The starting design is a 122-residue nanobody set against a largely helical face of an SDR family NAD(P)-dependent oxidoreductase from Actinomycetospora. All structures and binding effects here come from computation, not measurement.

Target: MGELDGRVFLVVGGAGGTGRAIVDALVADGAGVEIVDEDDVAAREAARRHGGPLGRVSARPLEPDACADVVRRVVTTVVADRGLLDGVVTVDRDESETVAVLRAARAPLRASRRAAVVLVGDASDQASALARWLADDGVRVNSVGEGQDPADTAHAVRFLLSDAADRVTGARWPAADRTAAVPRHSGRVPG

Starting nanobody: QVQLQESGGGLVQAGGSLRLSCAVSGSDVTDLEIGWYRQAPGKQREFVASIDDDPTTFYRDSVKGRFTISRDNAKNTVYLQMNSLKPEDTAVYYCNADGLDDFTIEEINDYWGQGTQVTVSS

Backbone model:
Amino acid sequence: MGELDGRVFLVVGGAGGTGRAIVDALVADGAGVEIVDEDDVAAREAARRHGGPLGRVSARPLEPDACADVVRRVVTTVVADRGLLDGVVTVDRDESETVAVLRAARAPLRASRRAAVVLVGDASDQASALARWLADDGVRVNSVGEGQDPADTAHAVRFLLSDAADRVTGARWPAADRTAAVPRHSGRVPG
Amino acid sequence: QVQLQESGGGLVQAGGSLRLSCAVSGSDVTDLEIGWYRQAPGKQREFVASIDDDPTTFYRDSVKGRFTISRDNAKNTVYLQMNSLKPEDTAVYYCNADGLDDFTIEEINDYWGQGTQVTVSS
């Protein structure tokens, strides 16, 4: 059985690039995924790739340049149709979009026994503030820097969404170190 | 700005009922998501129920079927009707509001009331 079997995730920005790798990794672990993305063609292709209308992936379009209020309404529709949600991933979303997504998803997330949120991209301080906002809801919020191999990012996201990370919240996982192949003097443990 | 005042707590025997009120000022209640949370001694505060602007309601599993959240827009007030109360429901109950139009992290803060004590005796 996959580690995420029976769970349902919303992936905003899940249609291509790093988002696609995340969706593929979650589905490989048994999750259902709802994609919200401006690239409707790529999002529907992802749904078709994972079994079409009877598969684990569904897609909803988001109009280009949609404001945060429009994002909130689209996610509200996803929540209404699914009835449950065990996590949210945002990929390269700005602050207002991220808040709008989480406001729309808050109710099902706080009703879930194992809800988790992962923010992918440059917004390094968002996870800490959002984790504090959602702490009384039992919802974990972490971030992963985006910087290199989408597969590595997808593995980090999968881990942070899983029960293995049940004590991890407010954390910022670093972007991949571009100098990791260069030997370093003094192997200090990162703090 | 947004202010929340809880009332209606008290002492009740198991199996009894209470209705909590959350009076909202500084904003129209229909612009907010309002939630009830509770904190028992020595425990973390936990979600109980919520009502959004739509309105859609959500409940923690342990209170489903016993508690009902509702809103009176004319009185700018949210209610939590608590039936079939159990000793495990003993806690300070807090009203919480989330402003639906704030989309910045620095301005994202829940508003909290002062709390009202509910005590359910065996």
């Amino acid at each position: 059985m996959g580690e995420l079997d029976g769970r349902v995730f919303l992936v905003v920005g899940g249609a291509g690039g790093t988002g696609r790798a995340i969706v593929d990794a979650l589905v490989a672990d048994g999750a259902g995924v709802e994609i919200v993305d401006e690239d409707d063609v790529a999002a529907r292709e992802a749904a078709r790739r994972h079994g079409g209308p009877l598969g684990r992936v569904s897609a909803r379009p988001l109009e280009p340049d949609a404001c945060a209020d429009v994002v909130r309404r689209v996610v509200t529709t996803v929540v209404a149709d699914r009835g449950l949600l065990d996590g949210v991933v945002t990929v390269d979303r700005d602050e207002s979009e991220t808040v709008a997504v989480l406001r729309a998803a808050r109710a099902p997330l706080r009703a879930s026994r194992r809800a988790a949120v992962v923010l992918v991209g440059d917004a390094s301080d968002q996870a800490s503030a959002l984790a504090r906002w959602l702490a009384d809801d039992g919802v974990r919020v972490n971030s992963v820097g985006e910087g290199q191999d989408p597969a590595d990012t997808a593995h980090a996201v999968r881990f942070l969404l899983s029960d293995a990370a049940d004590r991890v919240t407010g954390a910022r996982w670093p972007a991949a170190d571009r100098t990791a192949a260069v030997p370093r003097h003094s192997g200090r443990v990162p703090g | 700005q947004v202010q929340l005042q809880e009332s209606g707590g008290g002492l009740v025997q198991a199996g009894g009922s209470l209705r909590l009120s959350c009076a909202v000022s500084g904003s129209d209640v229909t612009d907010l998501e309002i939630g009830w949370y509770r904190q028992a001694p020595g425990k973390q505060r936990e979600f109980v129920a919520s009502i959004d602007d739509d309105p859609t309601t959500f409940y923690r599993d342990s209170v489903k079927g016993r508690f009902t959240i509702s809103r009176d827009n004319a009185k700018n007030t949210v209610y939590l009707q608590m039936n079939s109360l159990k000793p495990e429901d003993t806690a300070v109950y807090y009203c919480n509001a989330d402003g639906l139009d704030d989309f910045t992290i620095e301005e994202i803060n829940d508003y909290w009331g002062q709390g009202t004590q509910v005590t359910v005796s065996s």

Numbering is sequential along each chain, not by an antibody scheme. The nanobody meets target arginines with acids: E33 pairs with R110, D53 with R72, D61 with R113, D98 with R103 and R106, and D110 with R106. In CDR2, F58 rests on target A107 and P108. In CDR3, F103 covers target S96 and A100, while I108 lies against target V99, R103 and W133.

## Round 1: F103L and I108L

With F103L and I108L, affinity will probably stay put. L103 still covers target S96 and A100, and L108 keeps target W133 but loses V99 and R103. Leucine seems an adequate nonpolar substitute, but the baseline is unchanged.

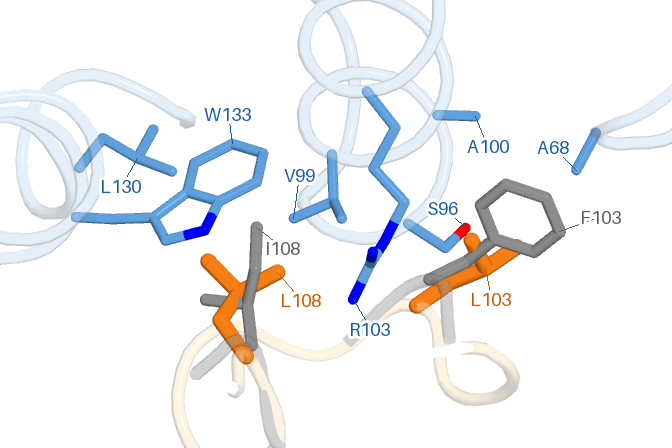
F103L and I108L (old side chains gray, new orange) are shown with target S96, A100 and W133 (blue). Here and below, any dashes link polar atoms that lie close in one sampled model; some don't hold up in repeat predictions, and the text doesn't count them.

## Round 2: F58D and I108S

In the F58D and I108S variant, the predicted interaction is greatly weakened, and no reliable pose emerges. Both replacements put small polar groups where hydrophobic side chains met the target, so lost packing is a plausible cause.

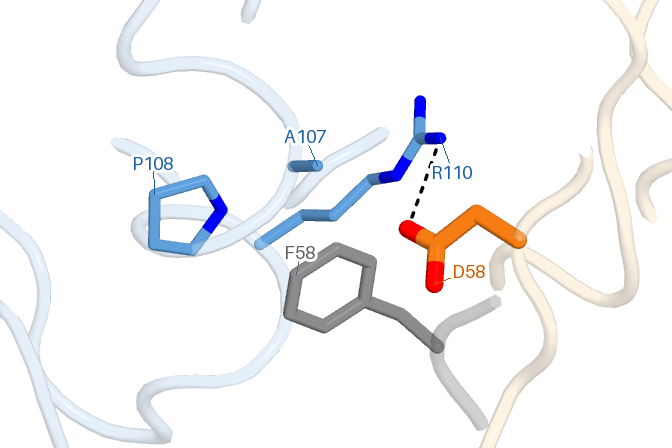
F58D is shown with target A107, P108 and R110.

## Round 3: D53P, N96H and F103M

The sequence containing D53P, N96H and F103M is predicted to bind about as tightly as the baseline. Proline gives up the salt bridge to target R72, but binder D54 takes it over, perhaps compensating. In CDR3, position 96 remains marginal, and M103 leaves target S96 and A100 to graze V99.

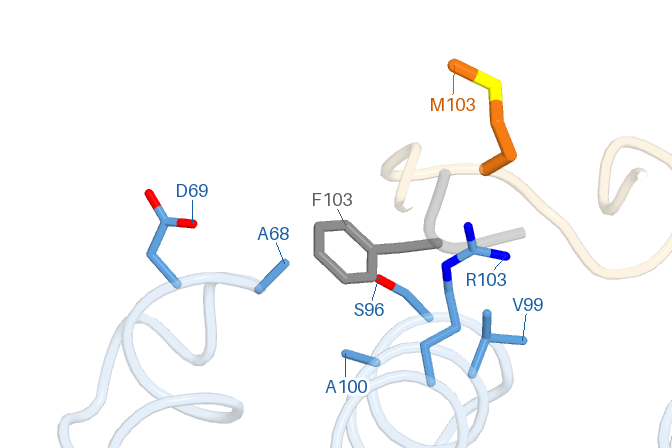
F103M is shown with target S96, V99 and A100.

## Round 4: D53R and I108T

For D53R with I108T, the computed verdict is an equivalent binder. R53 finds a new salt bridge to target D69 but sits near the like charge of target R72, effects that may cancel. The smaller T108 still reaches target W133.

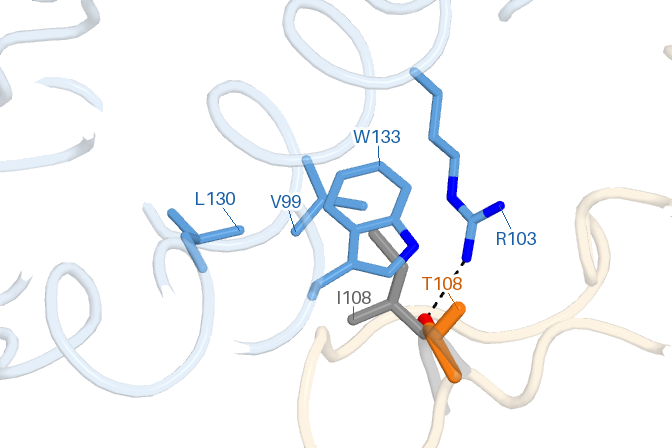
I108T is shown with target V99, R103 and W133.

## Round 5: F58K, F103N and T104H

Swapped into the baseline, F58K, F103N and T104H impair predicted binding, and the pose is uncertain. T104 only brushed the target, so exchanging the phenylalanines for charged or polar groups is the likelier cause.

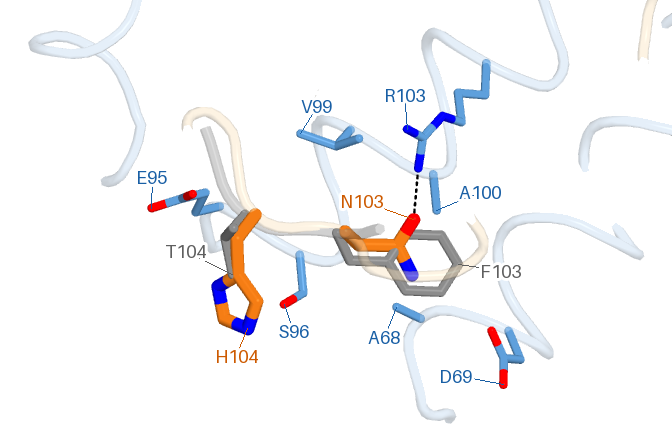
F103N and T104H are shown with target E95, S96 and A100.

## Round 6: D102G and N109E

With D102G and N109E in CDR3, affinity is expected to increase, and this becomes the baseline. G102 keeps the backbone hydrogen bond to target R103, while position 109 makes no lasting contact before or after. Elsewhere, F103 gains target D69 and R72, and W112 gains target D136, though D61 loses its salt bridge. Glycine may let the loop settle differently, but neither replacement is tested alone.

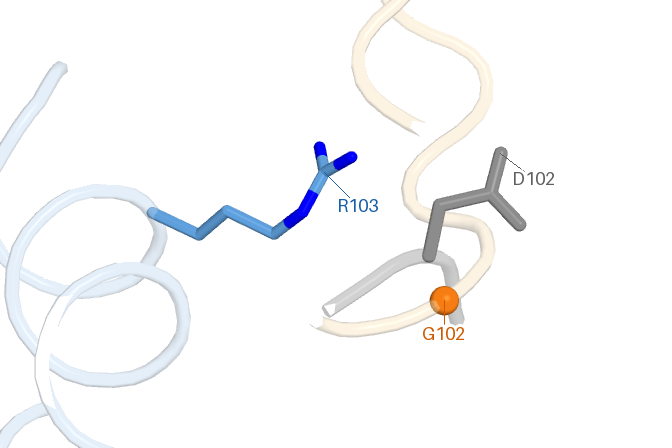
D102G is shown with target R103.

## Round 7: D101E and F103L

In the D101E and F103L variant, the modelled interaction is preserved, and the baseline stands. E101 retains the backbone hydrogen bond to target R103. L103 gives up the ring's broad contact and only grazes target S96, a loss perhaps offset by a new salt bridge from D52 to target R72.

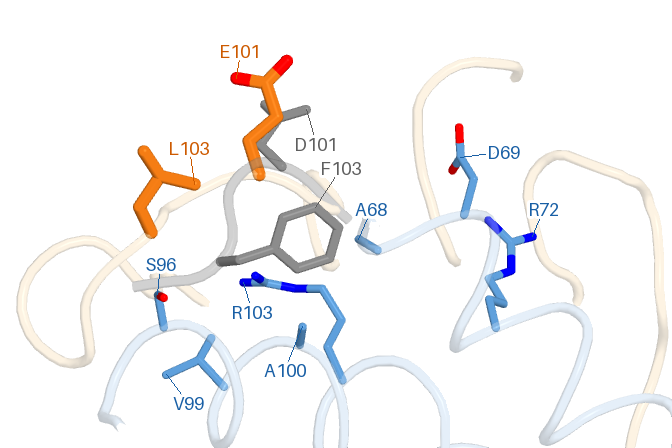
F103L and D101E are shown with target R72, S96 and R103.

## Round 8: F103V, T104N and D110N

The sequence containing F103V, T104N and D110N is predicted to bind more loosely. V103 merely skims the target, and position 104 stays peripheral. Neutral N110 lies against target W133 but forfeits the salt bridge to target R106. Since reduced packing at 103 was tolerated earlier, the missing charge is the stronger suspect.

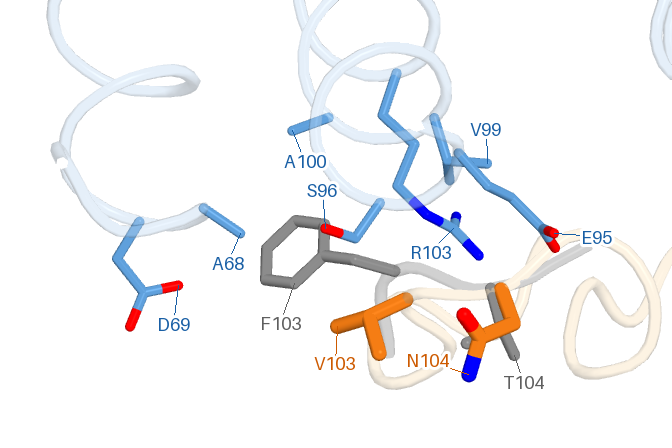
F103V and T104N are shown with target E95, S96 and V99.

## Round 9: E106Y and I108Y

For E106Y with I108Y, the computed verdict is a much poorer binder. Y106 reaches target D125, Q126 and A129, where glutamate only brushed E95. Y108 contacts target R103 and W133 and hydrogen bonds to R106. These gains do not explain the result. The bulky rings may shift the binder, since S50 loses its hydrogen bond to target R110 and F103 loses target A68 and D69.

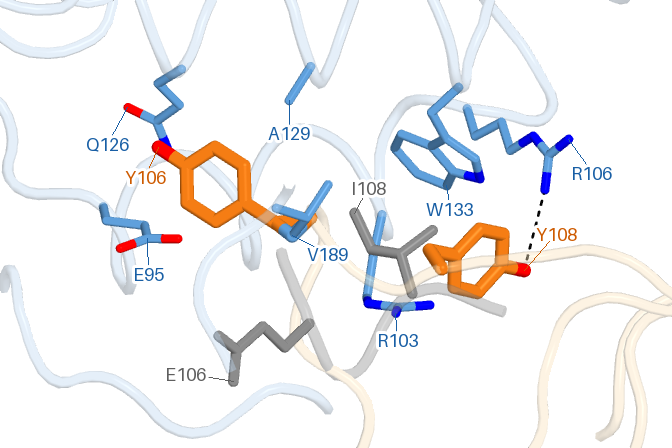
I108Y and E106Y are shown with target R106, Q126, A129 and W133.

## Round 10: D98N and I108P

Placed in the baseline, D98N and I108P severely impair predicted binding, leaving no dependable pose. Asparagine removes the charge that paired with target R103 and R106, and proline may distort CDR3 beside target W133. Either could be responsible.

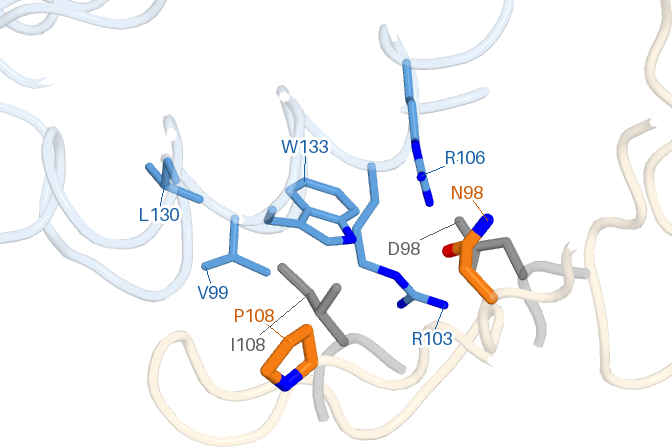
D98N and I108P are shown with target R103, R106 and W133.

## Round 11: F58Y and I108L

With F58Y and I108L, affinity is expected to rise, and both are carried forward. Y58 keeps the ring contact with target A107 and P108, while L108 holds target W133 and releases V99. Binder F103 loses target D69 and R72. The contacts do not explain the gain.

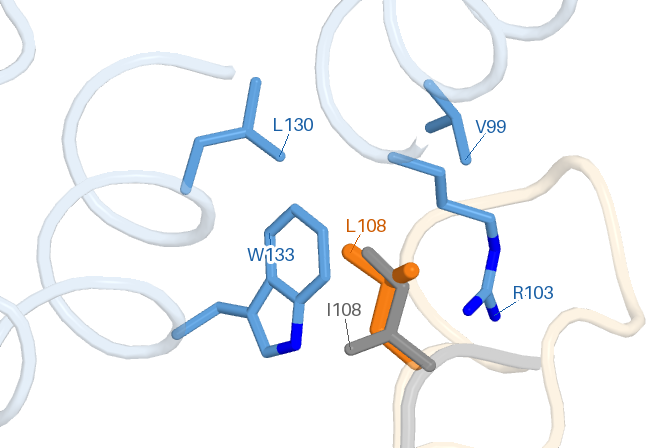
I108L is shown with target V99, L130 and W133.

## Round 12: D98Y, G99R and D101Y

In the D98Y, G99R and D101Y variant, the predicted interaction is strengthened, making it the baseline. Y98 trades salt bridges for packing against target R103, R106 and W133, whose flat groups suit an aromatic ring. R99 makes a backbone hydrogen bond to target R103 where glycine had no stable contact. Y101 leaves that arginine to lie against target A68 and D69 and hydrogen bond to D69 and R72. The broader coverage may explain the gain, though the credit cannot be divided.

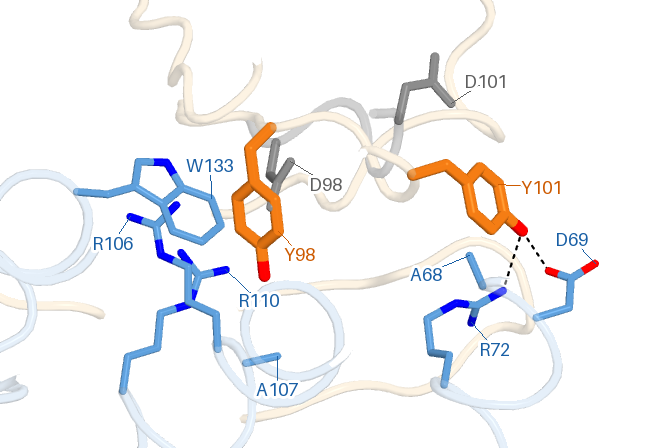
D98Y and D101Y are shown with target D69, R72, R106 and W133.

## Round 13: Y58F and D110F

The sequence containing Y58F and D110F is predicted to bind far more loosely. F58 keeps target A107 but loses P108. F110 rests against target W133, giving up a hydrogen bond to it and the salt bridge to target R106. Earlier baselines carried F58, so suspicion falls mainly on the lost aspartate, as in round 8.

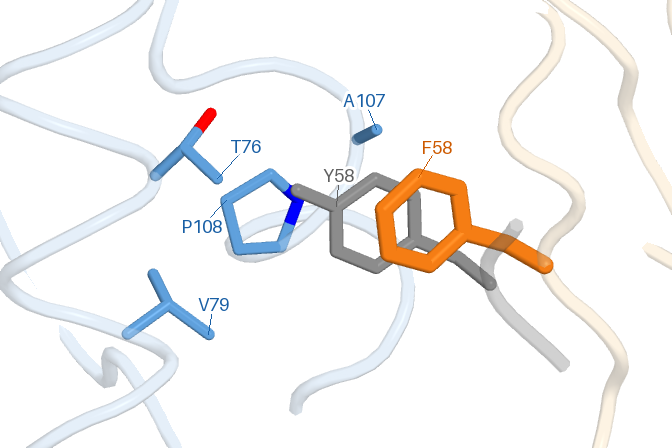
Y58F is shown with target A107 and P108.

## Round 14: Y59K and Y98T

For Y59K with Y98T, the computed verdict is a greatly impaired binder. Position 59 in CDR2 only grazes target A111 either way, whereas T98 scarcely reaches target R103, R106 and W133. Losing the ring at 98 probably matters, but binder R60 also loses its hydrogen bond to the backbone of target S112 and nears the like charge of target R113.

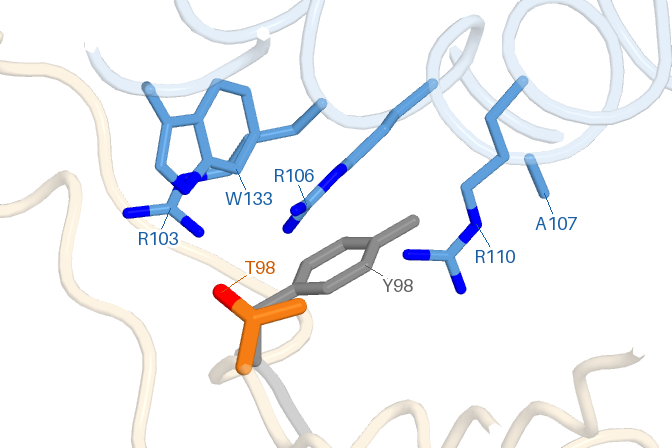
Y98T is shown with target R103, R106 and W133.

## Round 15: R99N, G102A and E107D

Introduced into the baseline's CDR3, R99N, G102A and E107D reduce predicted binding. N99 keeps its backbone hydrogen bond to target R103 and A102 gains one, but the shorter D107 loses its own. Binder D53 also approaches the like charge of target D69. These mixed changes point to no clear cause.

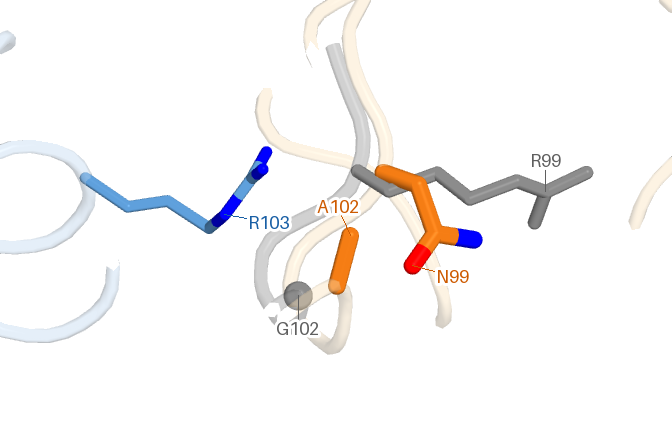
G102A and R99N are shown with target R103.

## The resulting design

The best design is the round 12 baseline, predicted to bind far better than the start. It carries F58Y, D98Y, G99R, D101Y, D102G, I108L and N109E.

Final nanobody: QVQLQESGGGLVQAGGSLRLSCAVSGSDVTDLEIGWYRQAPGKQREFVASIDDDPTTYYRDSVKGRFTISRDNAKNTVYLQMNSLKPEDTAVYYCNAYRLYGFTIEELEDYWGQGTQVTVSS

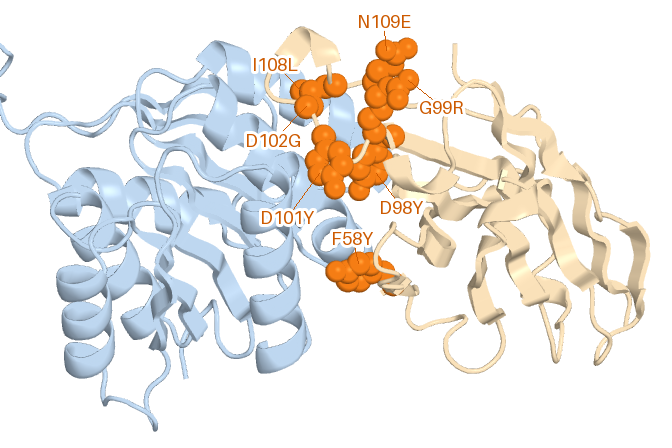
The final complex is shown with the target pale blue, the binder pale orange and side chains that differ from the start as orange spheres.

The predictions favor a CDR3 built around target R103, R106 and W133, with tyrosine at 98, aspartate at 110 and a medium aliphatic side chain at 108. They also favor tyrosine at 101 facing target D69 and R72, glycine at 102, and an aromatic ring at 58 over target A107 and P108. Binder Y37 and R45 add polar contacts to target D137 and D136 respectively, and D52 and D53 pair with target R72. Binder position 103 accepts phenylalanine, leucine or methionine.

The predictions disfavor removing the acid at binder position 110, placing a charge at 58, using a small neutral residue at 98, or putting serine, proline or tyrosine at 108. Every round combines replacements, so each of these preferences is an inference.